Mutations in a nanobody directed at a Spongiibacteraceae dehydrogenase

A helical glutamine, able both to donate and to accept hydrogen bonds, marks this site on a Spongiibacteraceae dehydrogenase, where acidic and hydrophobic side chains intermingle. All structures and outcomes below are predictions from a structural model, plausible but not verified by measurement.

Target: MKPATPLTYFQHHKALLLDLFHHCQMQFPFADDRASDIDIEFIDRLQMLAAAETANDDFQQQGQYLLTQVVTHYPHITPRVNRDLFWFFGGECLHYMGDDELALYQQLDEMLSDDAKLDYQKAKSRVFKLH

Starting nanobody: DVQLVESGGGLVQPGGSLRLSCAASGRRANLGNVGWFRQAPGKAREFVVAITLVGVTNDAVSLEGRFTISRDNAKNTVYLQINSLRPEDTAVYYCASTRYAYEEPPDNEDDFDYWGQGTLVTVSS

Backbone model:
């Protein structure tokens, strides 16, 4: 039986974003009645971002903002954020990534750019296993 | 803390179509997973269809695909398109929402946290 079709670059990162959203729903403060208006705004915005069908400049800016909010206001959730997402959204998110990590993601982007047929998961495994 | 309002019910002829809407308001305005149920006079309320945040659907097999659910997340609204209406489709139609959006579409009344007041659909003979 042939394997399922690999996810596109956008589909991969959207799946990571949905996973983050579902995790957040189970975490304090989102899982109980103590959520503040600010917390409710955060989870509602994350829900909308995770459900988005296309990536555009508004999508990227909202992702940068929301990931920054996780790092600064929800440190117990920060370890659950896949590092691919910090690179994917870029901008202010890159401040949370170390120089060696940035170099690996840069190599990954170059590999994907050089071979349009290369599956994201395979490319990442090649790059990140070499360090 | 979500207020659900159905609309679009009314009197229709057999074979006609109707589009119901479910909108949310209140402190948490986003709909979670949304389902439609219906209750005919003298009958138990029954599951019709449900939809997840990302558009995965689950529908009652007995309805033969005549009921199509969709959602517009930007408007925080869910729709139920009912085609080829039959007199036995006469019922009060309810929308319901989960508090949070989970990956699997729900299909049991106990899965839903918030309910609308219902909208009447009458299919004339």
């Amino acid at each position: 039986m042939k394997p399922a079709t690999p996810l596109t670059y956008f589909q991969h990162h959207k799946a990571l974003l949905l996973d983050l959203f579902h995790h957040c729903q189970m975490q304090f403060p989102f899982a109980d009645d103590r959520a503040s208006d600010i917390d409710i705004e955060f989870i509602d915005r994350l829900q909308m971002l995770a459900a988005a069908e296309t990536a555009n400049d508004d999508f990227q800016q909202q992702g940068q903002y929301l990931l920054t909010q996780v790092v600064t206001h929800y440190p117990h959730i920060t370890p659950r954020v896949n590092r691919d997402l910090f690179w994917f959204f870029g901008g202010e998110c890159l401040h949370y990534m170390g120089d060696d990590e940035l170099a690996l993601y840069q190599q990954l982007d170059e590999m994907l750019s050089d071979d349009a047929k290369l599956d994201y998961q395979k490319a990442k495994s090649r790059v990140f296993k070499l360090h | 803390d979500v207020q659900l309002v159905e609309s679009g019910g009314g009197l229709v002829q057999p074979g006609g179509s109707l589009r119901l809407s479910c909108a949310a308001s209140g402190r948490r305005a986003n709909l979670g997973n949304v389902g439609w149920f219906r209750q005919a006079p003298g009958k138990a309320r029954e599951f019709v269809v449900a939809i997840t945040l990302v558009g995965v659907t689950n529908d009652a097999v007995s309805l033969e695909g005549r009921f199509t659910i969709s959602r517009d997340n930007a408007k925080n609204t869910v729709y139920l398109q009912i085609n080829s209406l039959r007199p036995e489709d006469t019922a009060v139609y309810y929308c319901a929402s989960t508090r949070y959006a989970y990956e699997e579409p729900p299909d049991n009344e106990d899965d839903f946290d918030y309910w609308g007041q219902g909208t009447l659909v009458t299919v004339s003979s």

Numbering runs sequentially along each chain, without an antibody scheme. Initially, the binder's CDR1 lies against target A35, D37, I40, D44 and Q47, its CDR2 against L18, F21, Q47 and A51, and its CDR3 against F21, H22, Q25 and D33. Each trial mutates the reference, the best design so far.

Trial 1. Together, G to K at position 32, Y to L at position 100 and E to K at position 103 are predicted to strengthen binding greatly. In CDR1, where glycine made no stable contact, K32 lies against target F21 and Q47 and hydrogen-bonds to Q47. In CDR3, L100 keeps tyrosine's packing on target Q25, while K103 stays against H22 and adds a salt bridge to D19. Binder R28 gains a hydrogen bond to the target's D32 backbone but loses its bonds to D44 and Q47, and binder N30 loses its bond to the D44 backbone. The lysines' new contacts plausibly help, although no mutation is isolated. This variant becomes the reference.

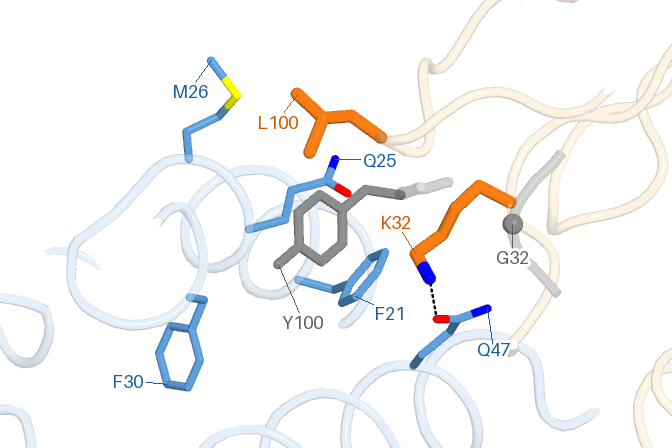
Y to L at position 100 and G to K at position 32 near target F21, Q25 and Q47, with old side chains gray, new ones orange and target residues blue. Dashes in these pictures mark polar contacts in a single prediction; a bond that most other predictions lack is treated as absent in the text.

Trial 2. R to L at position 28 is predicted to weaken binding sharply. This CDR1 arginine hydrogen-bonds to the target's D32 backbone and rests on I40. Leucine cannot donate that side-chain bond, a likely cause, though the model finds no reliable placement for the variant. The reference stands.

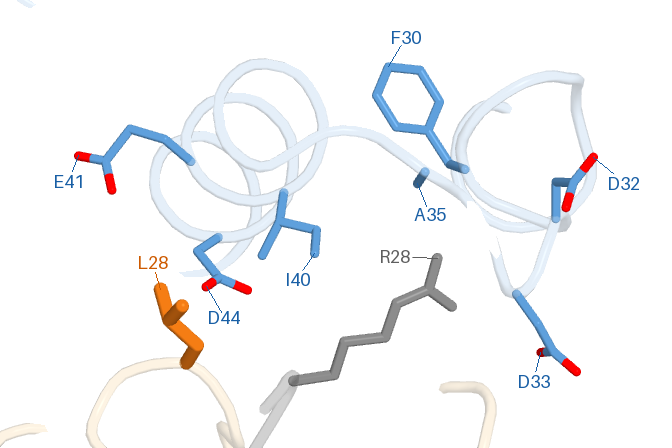
R to L at position 28, with target D32, D33 and I40.

Trial 3. With L to M at position 53, predicted binding is greatly reduced, and the leucine stays. It sits in CDR2 against target F21, Q47 and A51. Methionine is also hydrophobic, so the patch may prefer leucine's branched shape to a longer, more flexible chain. The variant's own contacts are unresolved.

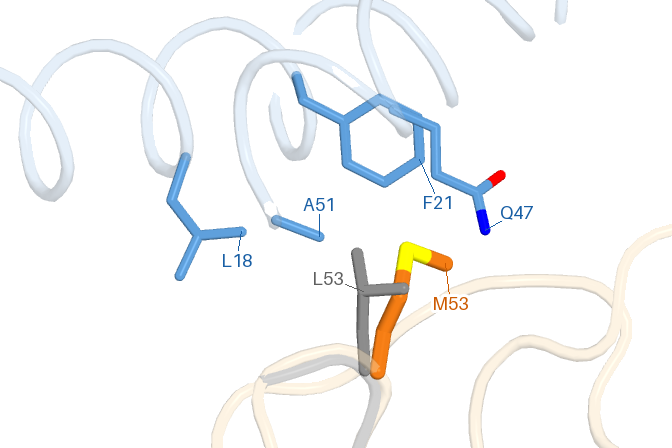
L to M at position 53, with target F21, Q47 and A51.

Trial 4. Y to K at position 102 is predicted to impair binding severely, leaving no dependable pose. The CDR3 tyrosine only grazes target H22, so its contacts do not explain a loss this large. The reference is unchanged.

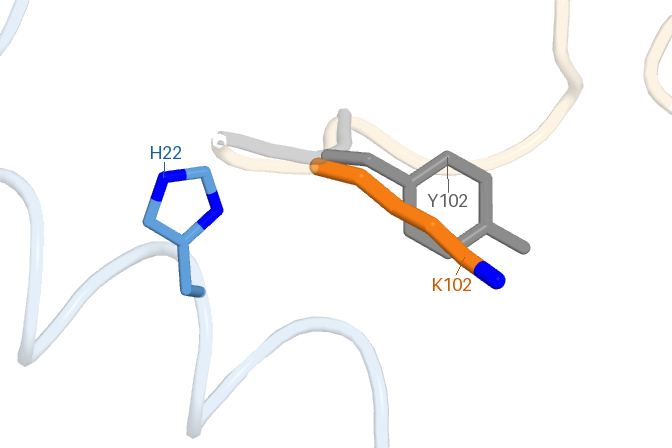
Y to K at position 102, beside target H22.

Trial 5. Combining K to F at position 32, L to Y at position 100 and Y to R at position 102 is predicted to weaken binding greatly. Phenylalanine could pack on target F21 but cannot form lysine's hydrogen bond to Q47. Position 100 regains its original tyrosine, and position 102 again takes a positive charge near target H22. With no credible pose, the cause stays open, and none is kept.

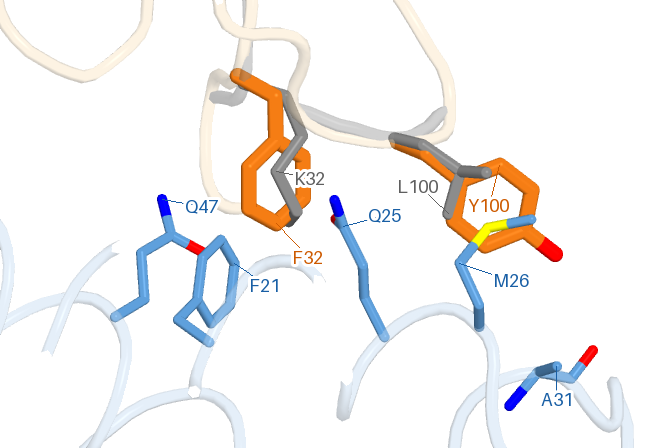
K to F at position 32 and L to Y at position 100, with target F21, Q25 and Q47.

Trial 6. For K to N at position 32, L to V at position 53 and L to V at position 100, predicted binding is much reduced. All three side chains become shorter and may no longer reach target F21, Q47 or Q25. The variant cannot be placed reliably enough to check this, and it is discarded.

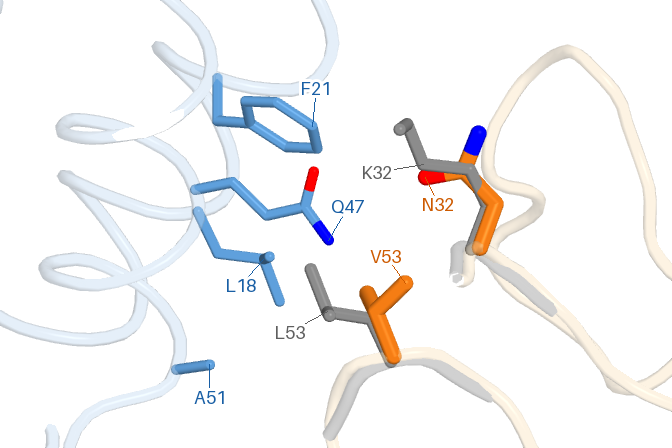
L to V at position 53 and K to N at position 32, with target F21, Q47 and A51.

Trial 7. N to Q at position 30, L to F at position 53 and L to I at position 100 are jointly predicted to impair binding heavily. The CDR1 asparagine only brushes target D44, Q47 and M48. Phenylalanine may crowd the patch that binder L53 occupies, and isoleucine reshapes the contact with target Q25, but the new geometry is uncertain. The reference holds.

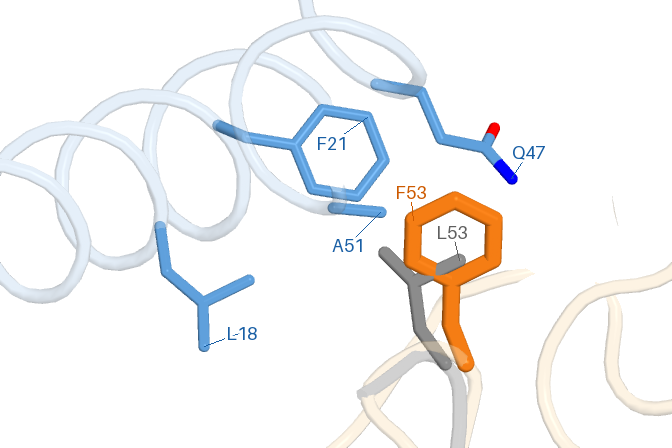
L to F at position 53, with target F21, Q47 and A51.

Trial 8. After R to K at position 27, R to G at position 28 and R to P at position 99, predicted binding is sharply reduced. Binder R27 forms a salt bridge with target D37, hydrogen-bonds to the A35 backbone and leans on I40. Lysine keeps the charge but offers fewer bonding directions, while glycine removes the neighboring arginine's grip on the same target loop. Proline constrains CDR3 at a position now without stable contact. The variant lacks a reliable pose and is dropped.

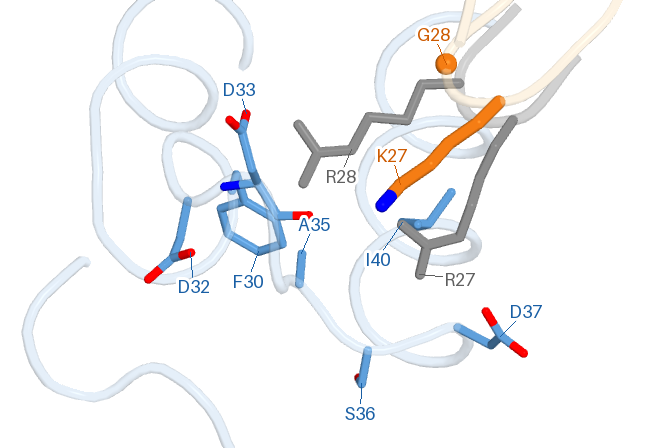
R to K at position 27 and R to G at position 28, with target D32, A35, D37 and I40.

Trial 9. L to A at position 53, L to D at position 100 and K to E at position 103 are predicted to weaken binding drastically. Alanine probably leaves a gap beside target F21, aspartate puts charge where leucine meets Q25, and glutamate could repel D19, lysine's partner. No clear pose emerges to distinguish these possibilities, so all three go unassigned and the reference remains.

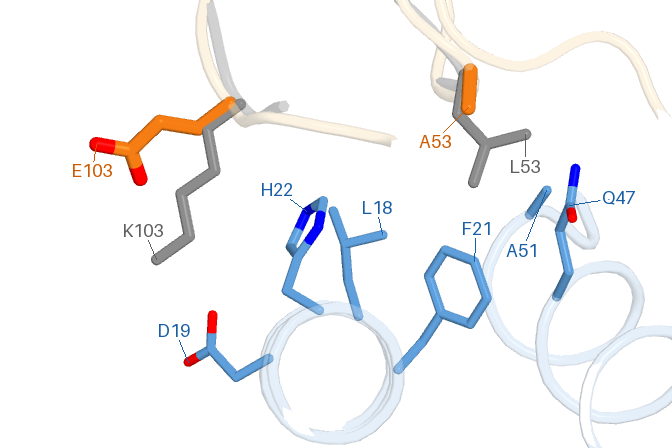
K to E at position 103 and L to A at position 53, with target D19, F21, H22 and Q47.

Trial 10. N to R at position 30 is predicted to improve binding. Where asparagine merely skims target D44, Q47 and M48, arginine packs against them. Its length probably supplies the missing reach, and its charge may suit the acidic D44, although no salt bridge is modelled. This variant is the new reference.

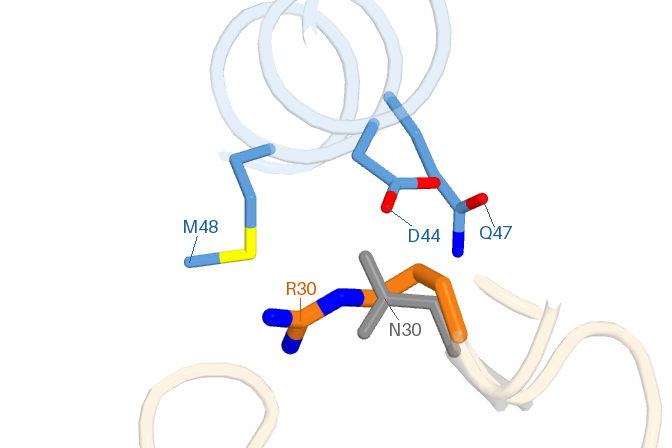
N to R at position 30, with target D44, Q47 and M48.

Trial 11. With V to T at position 56, Y to L at position 102 and D to P at position 107, predicted binding is greatly reduced and the pose becomes uncertain. None of these CDR2 and CDR3 positions has a lasting target contact in the reference, so contacts offer no explanation. Proline might distort CDR3. The mutations are not carried forward.

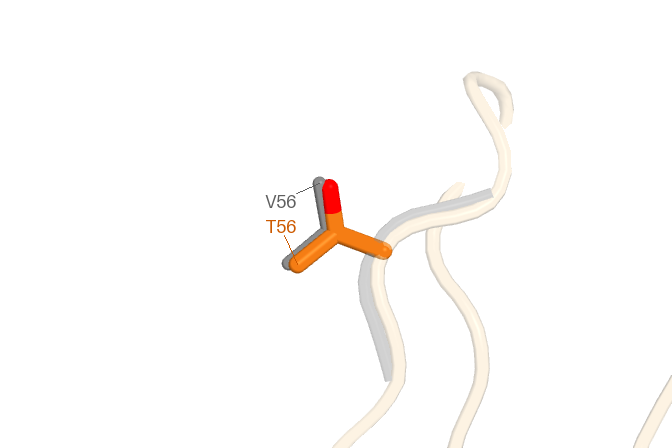
V to T at position 56, with no target residue close enough to be drawn.

Trial 12. K to R at position 32 is predicted to impair binding severely, so lysine is retained. Both are long and positive, but arginine's broad, flat end may not fit where lysine lies against target F21 and bonds to Q47. Without a trustworthy pose, this remains an inference.

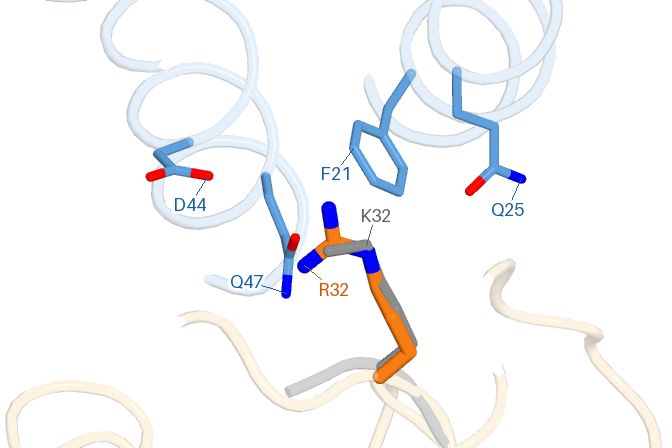
K to R at position 32, with target F21, Q25 and Q47.

Trial 13. The set of R to S at position 30, V to L at position 54 and A to S at position 101 is predicted to weaken binding greatly. Serine is probably too short to match arginine's packing on target D44, Q47 and M48. Leucine adds bulk where CDR2 meets L18. Binder A101 bonds to target Q25 through its backbone, which serine could also do in principle. The variant has no firm placement and is set aside.

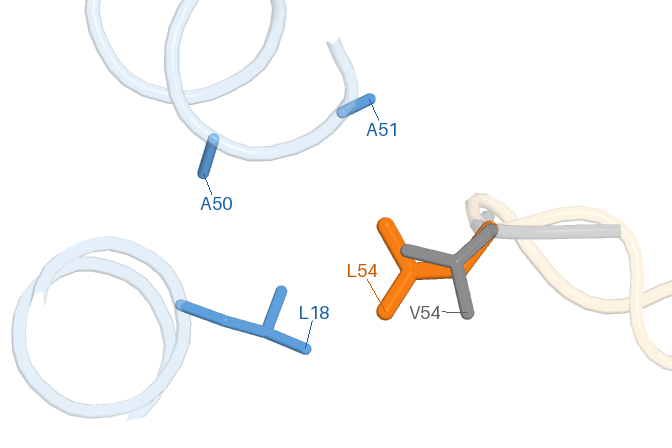
V to L at position 54, with target L18, A50 and A51.

Trial 14. R to L at position 27, L to W at position 31 and R to S at position 99 leave predicted binding much reduced. Leucine cannot reproduce arginine's bonds to target D37 and A35. Tryptophan may displace the CDR1 backbone that bonds to Q47, while position 99 has no stable contact to lose. The pose is unresolved, and the reference is kept.

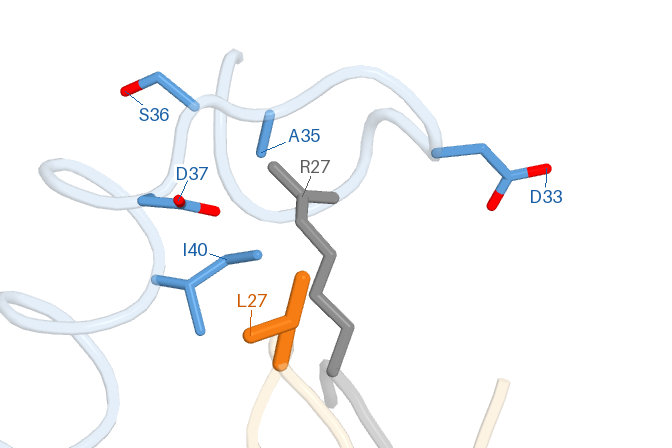
R to L at position 27, with target A35, D37 and I40.

Trial 15. R to W at position 27, R to I at position 30 and L to Y at position 31 are predicted to impair binding drastically. CDR1 gives up positive charges beside target D37 and D44 and gains a ring at its backbone contact with Q47. Lost charge or crowding could be responsible, but no convincing pose is found. None is adopted.

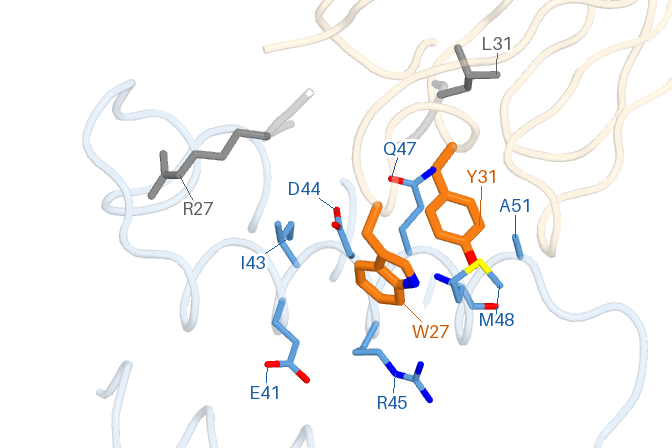
R to W at position 27 and L to Y at position 31, with target D44, Q47 and M48.

Trial 16. With N to D at position 33, Y to L at position 102 and P to G at position 106, predicted binding is improved. Binder D33 and G106, like their predecessors, make no stable target contact. L102 only grazes target H22, and binder K103 loses its salt bridge to D19, so contacts do not account for the gain. The same leucine appears in trial 11 with the opposite outcome, suggesting that the accompanying mutations matter, perhaps through loop shape. All three enter the reference.

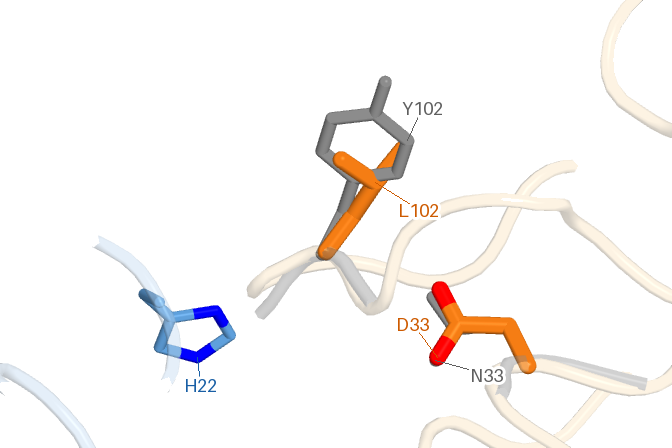
Y to L at position 102 and N to D at position 33, with target H22.

Trial 17. L to H at position 31, K to L at position 32 and A to L at position 101 are predicted to weaken binding sharply. Leucine at 32 cannot form lysine's hydrogen bond to target Q47. The larger side chain at 101 may disturb its backbone bonds to H22 and Q25, and histidine at 31 might shift the backbone bond to Q47. The variant is not reliably placed, and the reference stands.

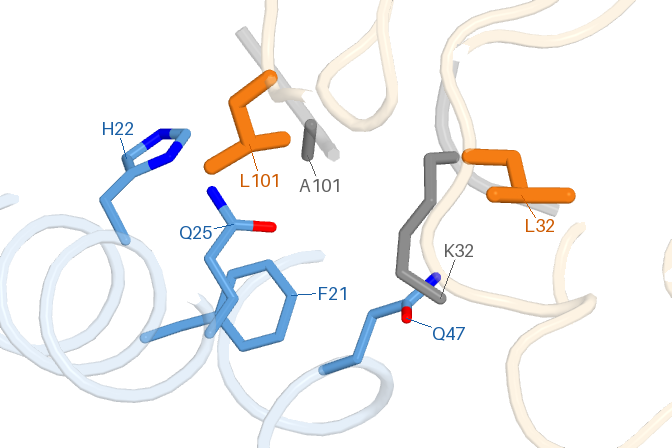
A to L at position 101 and K to L at position 32, with target F21, H22, Q25 and Q47.

The best design overall is that of trial 16, which also carries the mutations of trials 1 and 10. Its interface is modelled with confidence, and its predicted binding is greatly improved over the start.

Final nanobody: DVQLVESGGGLVQPGGSLRLSCAASGRRARLKDVGWFRQAPGKAREFVVAITLVGVTNDAVSLEGRFTISRDNAKNTVYLQINSLRPEDTAVYYCASTRLALKEPGDNEDDFDYWGQGTLVTVSS

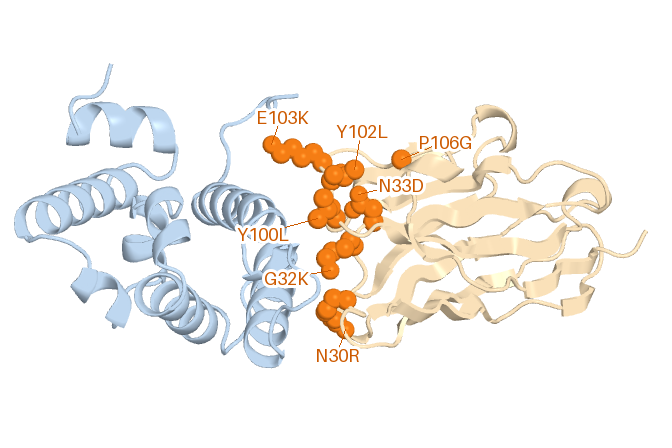
The whole final complex, with the target pale blue, the binder pale orange and side chains that differ from the start as orange spheres.

Against this target, the predictions favor a CDR1 rich in long, basic side chains. Binder R27 pairs with target D37 and the A35 backbone, R28 bonds to the F30 and D32 backbones, and both rest on I40. Binder R30 covers target D44, Q47 and M48, while K32 packs on F21 and, with the L31 backbone, bonds to Q47. Elsewhere the predictions favor modest aliphatic residues: L53 against target F21, Q47 and A51, V54 against L18, L100 against Q25, and a small A101 whose backbone bonds to H22 and Q25. The K103 salt bridge appears dispensable.

Single mutations argue against leucine at 28, arginine at 32, methionine at 53 and lysine at 102, so even conservative exchanges can carry a large predicted cost. Combined mutations suggest, less firmly, avoiding the loss of CDR1's positive charges and added bulk at positions 31, 54 and 101.